Sequence changes in a nanobody against a PPOX class F420-dependent enzyme

The target is a PPOX class F420-dependent enzyme from Actinomycetes: MVELNALVRARLAAPNFWHLATVNPDGSPQVTPMWVDVEGDHVMFNTSRGRVKEENLRRDPRVSLSCVAPENPYDRVEIRGRVVRFVEGDEAERCMDRLAKKYVGTDRYEWLVPGEQRVMVLVEPTRVRHVVGVEPFRPGILP

The starting nanobody, numbered sequentially along its chain, is: DVQLVESGGGLVQPGGSLRLSCAASESISRTNMLAWYRQGPGEQRELVAVIVRSGRSFYADSVKGRFTISRDNAKNMVYLLMSNLRPEDTAVYYCNRTTPGPWGQGTQVTVSS

Structure prediction before any mutation:
């Protein structure tokens, strides 16, 4: 487990959009945008049963997450990790309501599909990289 | 073109307190992340604290429990309340977005006996 520093925690806690990579059965990658948050030392996101990413993660817990700052595409965070817990039921639904409040401002998630089962996913970070600018040189591309 | 202007620094004895202010030229109500940084003599600039739009805050280990970041969106202000100050807190303090734009002049904090 790798510790998340204050900047990375804030990047997860603010309403930034992250791209989540999972591994398909044939070993190829899938990448999709996600709402996320930070819970203790874990990255958290919410999906539903039967989605490709949900099935991928139950088979292969390896994840990669990427986020660029909205105002600077050269300020980026990469997190590699493993799924350590899936949570379902009322707790997963309350989690989705918290995410809706963060990202769209509503007290409840208003786009529930009848019969859909929400799944809260917790990821243990194994590698974190936060980069601002181009390495090893930072030209004046972004002031 | 958001300008961020730091103020409130000064000389203080160990164990003392100061509140730093950061005035923004434009509304910060929709700004996701705002932060205080510092740079001590001969040191690299380091993050001190960050506050997200919801009001949640996060701190460098060196200042946890002693410093508090806050924001007042109505006044376009970000604050850093520093308590139990130590000589190693001596630095020029800057505020910025977490993807830094141009740095301001900062405000000097000197903690000395």
């Amino acid at each position: 487990m790798v510790e998340l520093n204050a900047l990375v925690r804030a990047r997860l806690a603010a309403p930034n959009f992250w791209h989540l990579a999972t591994v398909n059965p044939d070993g190829s990658p899938q990448v999709t945008p996600m709402w996320v948050d930070v819970e203790g030392d874990h990255v958290m996101f919410n999906t539903s049963r039967g989605r490709v990413k949900e099935e991928n993660l139950r088979r292969d817990p390896r994840v990669s997450l990427s986020c660029v700052a909205p105002e600077n595409p050269y300020d980026r965070v990469e997190i590699r990790g493993r799924v350590v817990r899936f949570v379902e039921g009322d707790e997963a639904e309350r989690c989705m309501d918290r995410l809706a409040k963060k990202y769209v401002g509503t007290d409840r998630y208003e786009w529930l599909v009848p019969g859909e089962q929400r799944v809260m996913v917790l990821v243990e970070p194994t590698r974190v990289r936060h980069v601002v600018g181009v390495e090893p040189f930072r030209p004046g591309i972004l002031p | 073109d958001v300008q961020l202007v730091e103020s409130g620094g000064g000389l203080v004895q160990p164990g003392g307190s100061l509140r730093l202010s950061c005035a923004a030229s434009e509304s910060i109500s929709r700004t996701n992340m705002l932060a205080w940084y510092r740079q001590g003599p001969g040191e690299q600039r380091e993050l001190v604290a960050v506050i997200v739009r919801s009001g949640r805050s996060f701190y460098a280990d060196s200042v946890k429990g002693r410093f508090t970041i806050s924001r007042d969106n109505a006044k376009n202000m970000v604050y850093l309340l520093m308590s139990n100050l130590r000589p190693e807190d001596t630095a020029v303090y800057y505020c910025n977005r977490t993807t830094p734009g141009p740095w301001g002049q900062g405000t000097q904090v000197t903690v000395s006996s």

All structures and effects of sequence changes here are inferred from computer predictions, not measured.

1. We begin with Arg56Met + Phe58Gln + Gly101Asp in the starting nanobody, our reference. In CDR2, Arg56 forms a salt bridge with target Asp37, and Phe58 rests on target Ala6, Arg9, Ala10 and Ala13, along a helix. Gly101 has no stable contact. For this mutant, binding probably deteriorates sharply. No reliable pose emerges, perhaps because a charge pair and an aromatic surface disappear together.

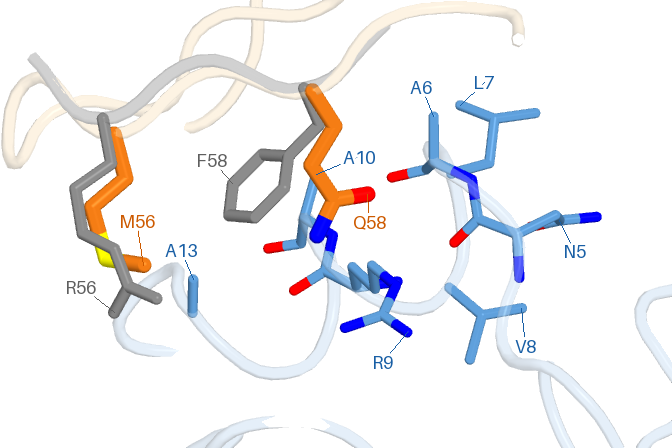
Phe58Gln and Arg56Met near target Ala6, Arg9, Ala10 and Ala13, with old side chains gray, new ones orange and target residues blue. Throughout, dashed lines are the polar contacts of just the one model drawn; the description keeps to bonds found in a majority of the models.

2. Pro100Val replaces a CDR3 residue with no lasting target contact. Basically, it pushes predicted binding upward. Val100 reaches target Val132, and binder Thr99 takes over target Leu7 from Thr98. The new hydrophobic contact or a freer loop may explain the gain. This mutant becomes the reference.

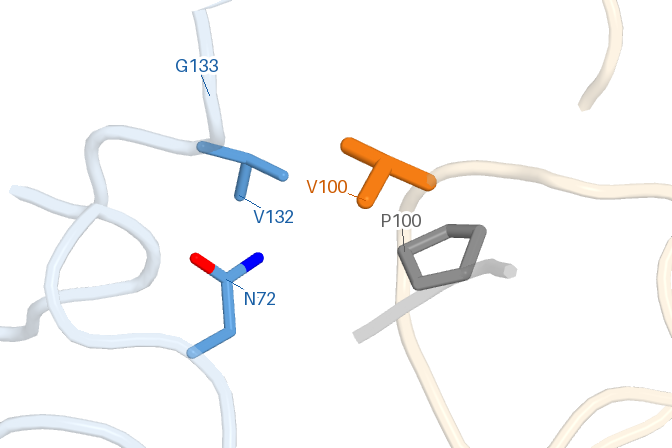
Pro100Val near target Asn72, Val132 and Gly133.

3. Next is Met33Ile + Ser54Asp + Thr98Pro. Met33, in CDR1, touches target Ala10, while the other two have no persistent partner. With these changes, binding should strengthen. The pose shifts: Ile33 covers target Ala10 and Ala14, Pro98 meets target Leu7, and Asp54 grazes target Ala13. Binder Arg56 adds a hydrogen bond to that alanine's backbone, though it also nears the like-charged target Lys102. Better nonpolar packing on the helix plausibly helps, but no single change can take the credit. We carry all three forward.

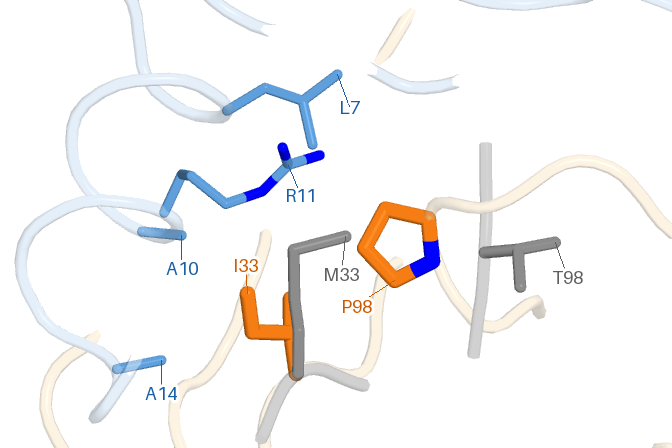
Met33Ile and Thr98Pro near target Leu7, Ala10, Arg11 and Ala14.

4. Now consider Asn32Val + Arg56Lys + Phe58Val + Val100Leu. Asn32 lies against target Pro15, Arg56 holds target Ala13 and Asp37, Phe58 covers the helix, and Val100 no longer has a regular contact. Against the reference, this mutant loses heavily on predicted affinity. Its placement is uncertain. Lysine keeps the charge but lacks arginine's branched hydrogen-bonding tip, and valine covers less than phenylalanine; either could matter.

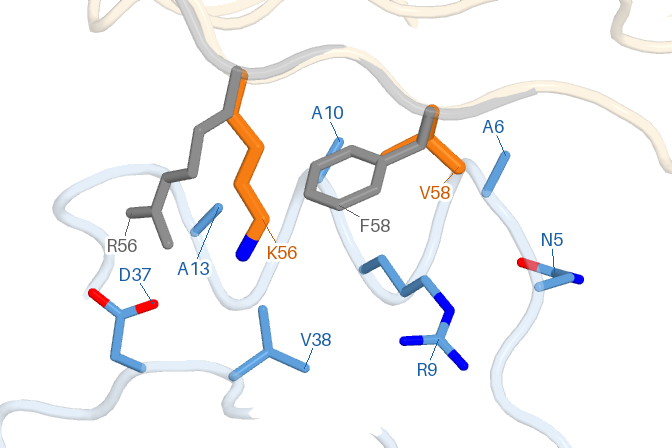
Arg56Lys and Phe58Val near target Ala6, Ala10, Ala13 and Asp37.

5. Thr99Ile alters a CDR3 residue that just brushes target Ala69, Glu71, Asn72 and Asp75. Given this change, predicted binding drops. Ile99 contacts target Val132 instead. A side chain without a hydroxyl may be a poorer match for that largely polar patch.

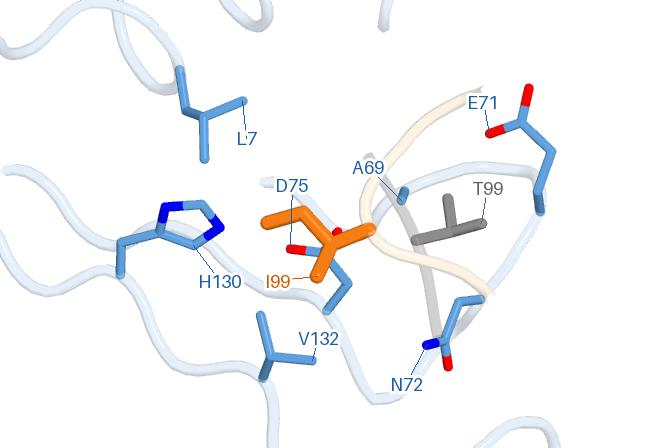
Thr99Ile near target Glu71, Asn72, Asp75 and Val132.

6. Val50Ser changes a CDR2 residue seated on target Ala6 and Ala10. For this mutant, binding probably deteriorates greatly. The nanobody adopts a different pose, with Ser50 touching target Val104 and hydrogen bonding to its backbone. Alanines offer only methyl groups, so the original site likely needs a nonpolar partner here.

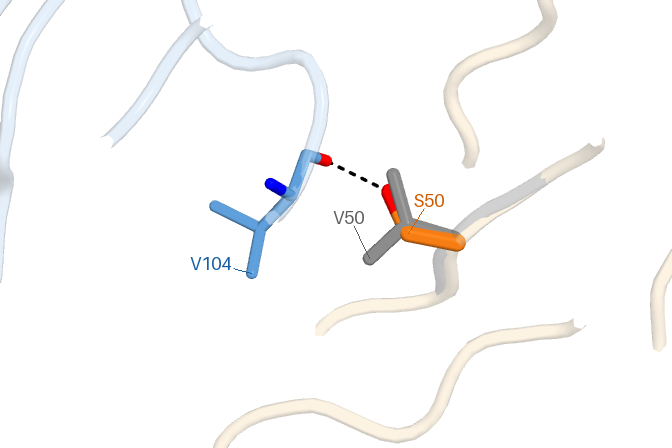
Val50Ser with target Val104.

7. Take Ile33Gln + Val52Pro + Phe58Val + Val100Ile. Ile33, Val52 and Phe58 share target Ala10 and together cover Ala13 and Ala14, while Val100 has no fixed partner. Basically, these changes push expected binding far downward. No dependable pose is found, perhaps because three nonpolar contacts with one helix are disturbed at once.

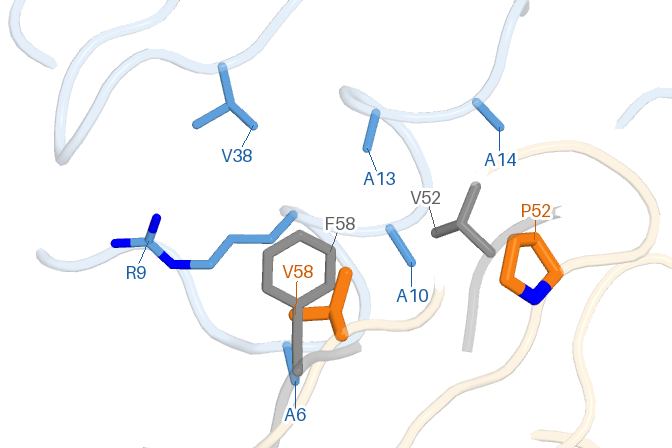
Phe58Val and Val52Pro near target Ala6, Ala10, Ala13 and Ala14.

8. Here we have Val50Thr + Arg56Tyr + Pro98Arg + Thr99Val. Val50 and Pro98 sit on the target helix, Arg56 pairs with target Asp37, and Thr99 skims the patch around target Asn72. With these changes, binding should weaken severely. The model cannot place the nanobody with confidence. Losing the salt bridge and bringing a charge toward target Leu7 are both plausible causes.

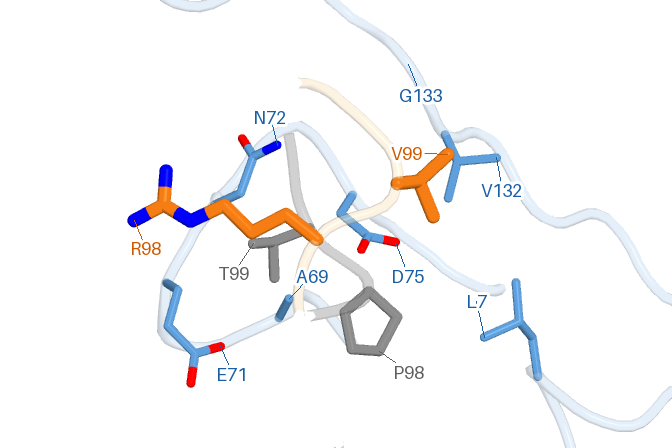
Thr99Val and Pro98Arg near target Leu7, Glu71, Asn72 and Asp75.

9. In Ile33Thr + Phe58Leu + Thr99Ser, the first two old residues cover the helix alanines, and the third lightly touches the polar patch. Against the reference, this mutant loses badly on modelled affinity. Ser99 hydrogen bonds to target Asn72 and Asp75, but Thr33 only grazes target Ala10 and Ala14, and Leu58 misses target Ala13. The new bonds apparently cannot make up for thinner packing.

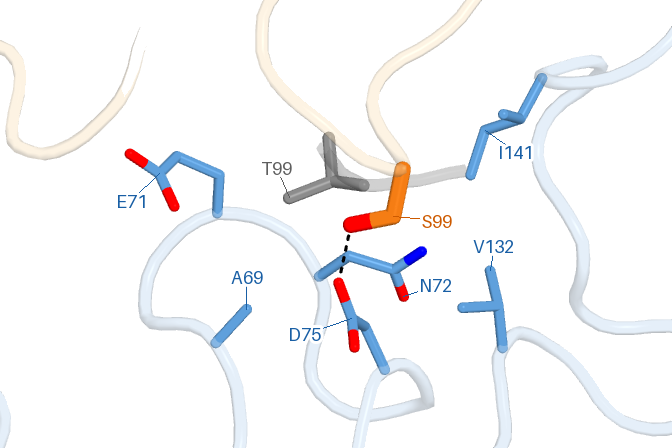
Thr99Ser near target Glu71, Asn72 and Asp75.

10. Val50Pro + Arg56Pro + Phe58Trp + Thr99Ser again replaces the loosely placed Thr99, along with two residues on the helix and the partner of target Asp37. Predicted binding drops. Pro50 and Trp58 keep their helix contacts, adding target Leu7 and Val38 respectively, and Ser99 bonds to target Asn72, Asp75 and Phe137. Pro56, however, loses both the salt bridge and the hydrogen bond. That loss, or strain from two prolines, may outweigh the additions.

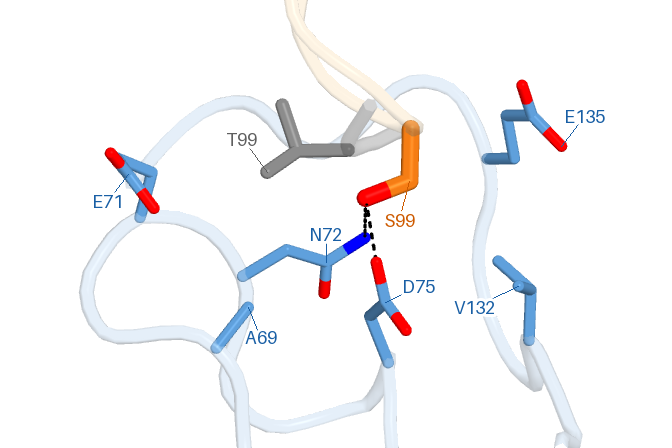
Thr99Ser near target Asn72, Asp75 and Glu135.

11. We turn to Ser29Ala + Ile33Leu + Thr99Tyr + Val100Thr. Ile33 touches target Ala10 and Ala14, Thr99 skims the polar patch, and the others lack stable contacts. For this mutant, binding probably improves. Tyr99 lies against target Arg11, Ala69 and Asp75, hydrogen bonding to Arg11 and, through a backbone interaction, to Asn72. Thr100 meets target Glu71, Leu33 keeps both alanines, and Ala29 stays uninvolved, while binder Val52 retains only target Ala13. Tyrosine's reach and polar tip offer a likely explanation, though it is not tested alone. This is our new reference.

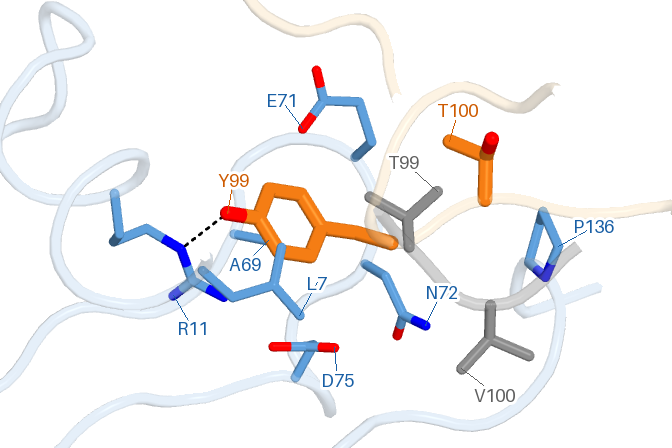
Thr99Tyr and Val100Thr near target Arg11, Ala69, Glu71, Asn72 and Asp75.

12. Next comes Phe58Met + Tyr59Phe + Tyr99Phe + Pro102Gly. Phe58 spans the helix, Tyr59 grazes target Ala6, Tyr99 bonds to target Arg11 and Asn72, and Pro102 has no steady partner. Basically, the combination pushes predicted binding steeply downward. Met58 misses target Ala13, and Phe99 touches target Leu7, Arg11 and Ala69 without either hydrogen bond. Both the ring at 58 and the hydroxyl at 99 may matter.

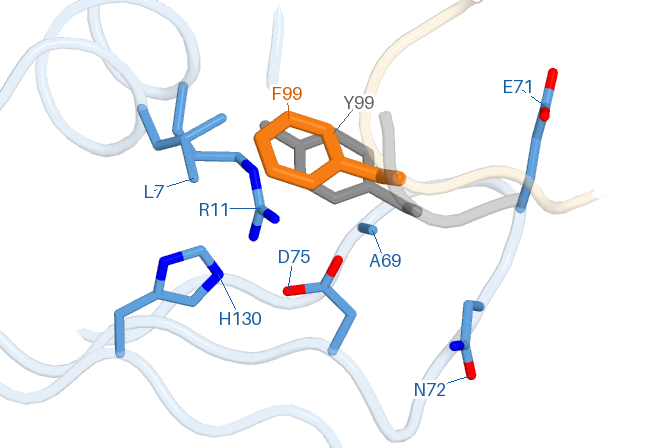
Tyr99Phe near target Leu7, Arg11, Ala69 and Asp75.

13. Asn32Gln + Val52Ser + Phe58Tyr + Tyr59His changes residues touching target Pro15, Ala13, the helix face and Ala6, respectively. When it is applied, binding should weaken drastically. No trustworthy pose results. Two added hydroxyls beside the alanines may be unwelcome, but we cannot separate the four effects.

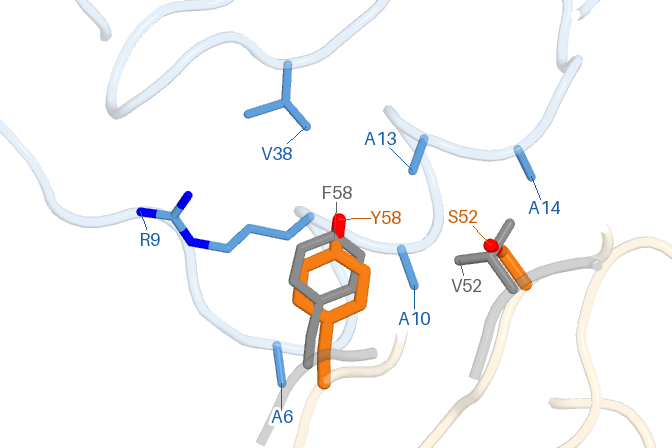
Phe58Tyr and Val52Ser near target Ala6, Ala10, Ala13 and Ala14.

14. Pro98Met replaces the CDR3 proline resting on target Leu7. Against the reference, this mutant loses on expected affinity. Met98 keeps that contact and adds target Ala10, but binder Val50 loses target Ala6, and binder Tyr99 trades target Asp75 for Pro70. Proline may help by holding the loop in a shape that suits its neighbors.

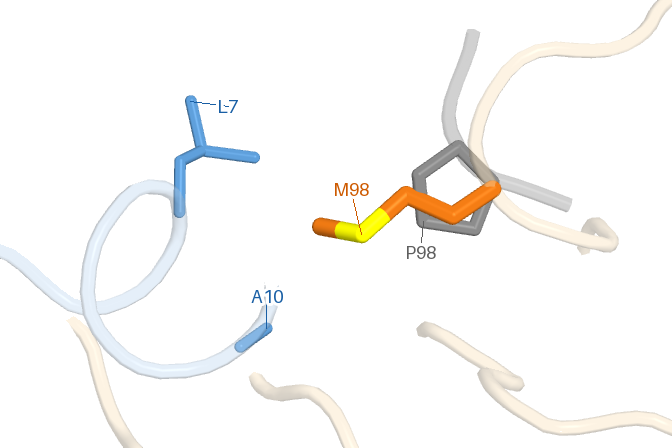
Pro98Met near target Leu7 and Ala10.

15. Consider Arg30Asn + Asp54Asn + Pro98Tyr + Tyr99Thr. Arg30 has no consistent contact, Asp54 brushes target Ala13, Pro98 meets target Leu7, and Tyr99 bonds to target Arg11 and Asn72. Computed binding drops a long way. The pose shifts, with Tyr98 on target Glu71, Thr99 on target Leu7 and Val132, and neither asparagine engaged. Binder Arg56 also loses its hydrogen bond. A tyrosine one position earlier seemingly cannot do the same job.

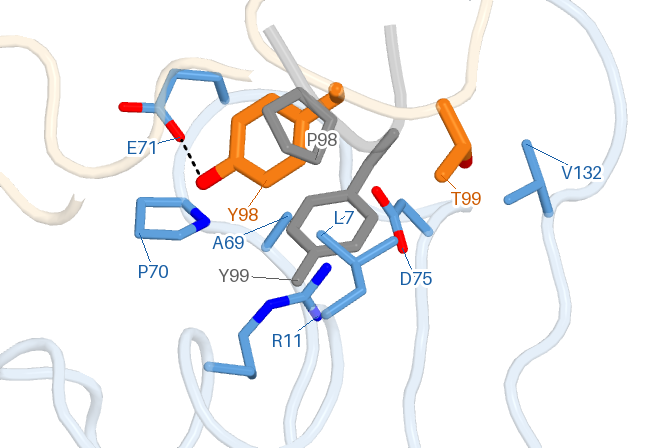
Tyr99Thr and Pro98Tyr near target Leu7, Arg11, Glu71 and Val132.

16. Asn32Val + Phe58Leu + Tyr99His + Pro102Leu replaces the partners of target Pro15, the helix face and Arg11, plus a proline with no stable contact. For this mutant, binding probably deteriorates sharply. With no convincing pose, we can only suspect the smaller side chains at 58 and 99.

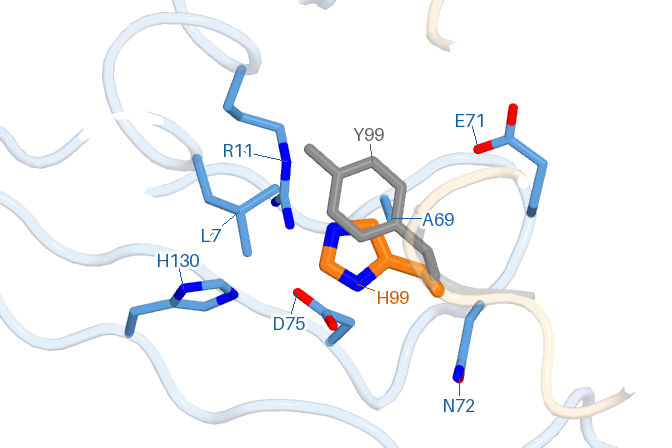
Tyr99His near target Arg11, Ala69, Asn72 and Asp75.

17. In Asn32Ser + Val50Pro + Tyr99Ile, Asn32 starts on target Pro15, Val50 on target Ala6 and Ala10, and Tyr99 against target Arg11 and the polar patch. Basically, this pushes predicted binding far downward. Pro50 keeps both alanines, but Ser32 makes only glancing contacts, Ile99 merely brushes target Asn72 and Asp75, and binder Thr100 loses target Glu71. Losing tyrosine's hydrogen bonds is a likely contributor.

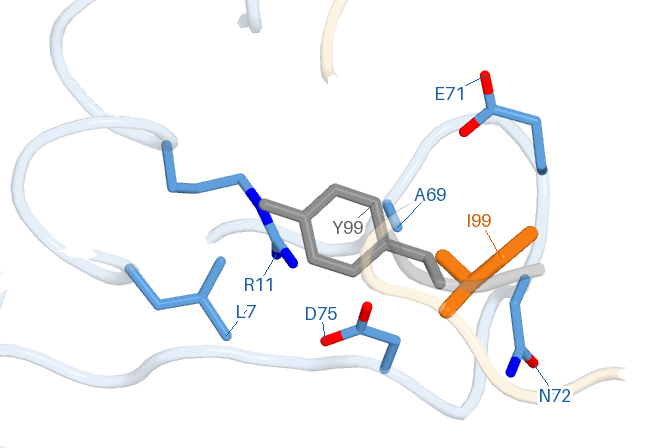
Tyr99Ile near target Arg11, Glu71, Asn72 and Asp75.

The best design is therefore mutant 11, carrying Ser29Ala + Met33Leu + Ser54Asp + Thr98Pro + Thr99Tyr + Pro100Thr relative to the start. Its interface is modelled with confidence, and its predicted binding is far better than the starting nanobody's.

Its sequence is: DVQLVESGGGLVQPGGSLRLSCAASESIARTNLLAWYRQGPGEQRELVAVIVRDGRSFYADSVKGRFTISRDNAKNMVYLLMSNLRPEDTAVYYCNRPYTGPWGQGTQVTVSS

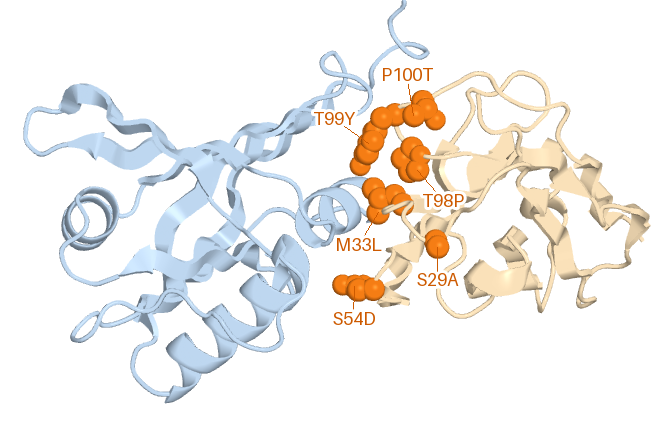
The final complex, with the target pale blue, the binder pale orange, and side chains that differ from the start as orange spheres.

So what does this target want? The predictions favor nonpolar cover for its alanine-rich helix, from Ala6 to Ala14, supplied by binder Leu33, Val50, Val52 and Phe58, with framework Leu47 and a rigid Pro98 on target Leu7. Around that core, they favor binder Arg56 linking target Asp37 and the Ala13 backbone, Asn32 against target Pro15, and Tyr99, whose ring and hydroxyl reach target Arg11 and the patch around Asp75.

They disfavor serine at binder position 50, methionine at 98 and isoleucine at 99, each tested alone. Other polar substitutions facing the helix, and replacements of binder Asn32, Arg56 or Phe58, also look unfavorable, although that evidence comes only from combined changes. An extra contact seems of little use if it costs the helix packing or the polar links around it.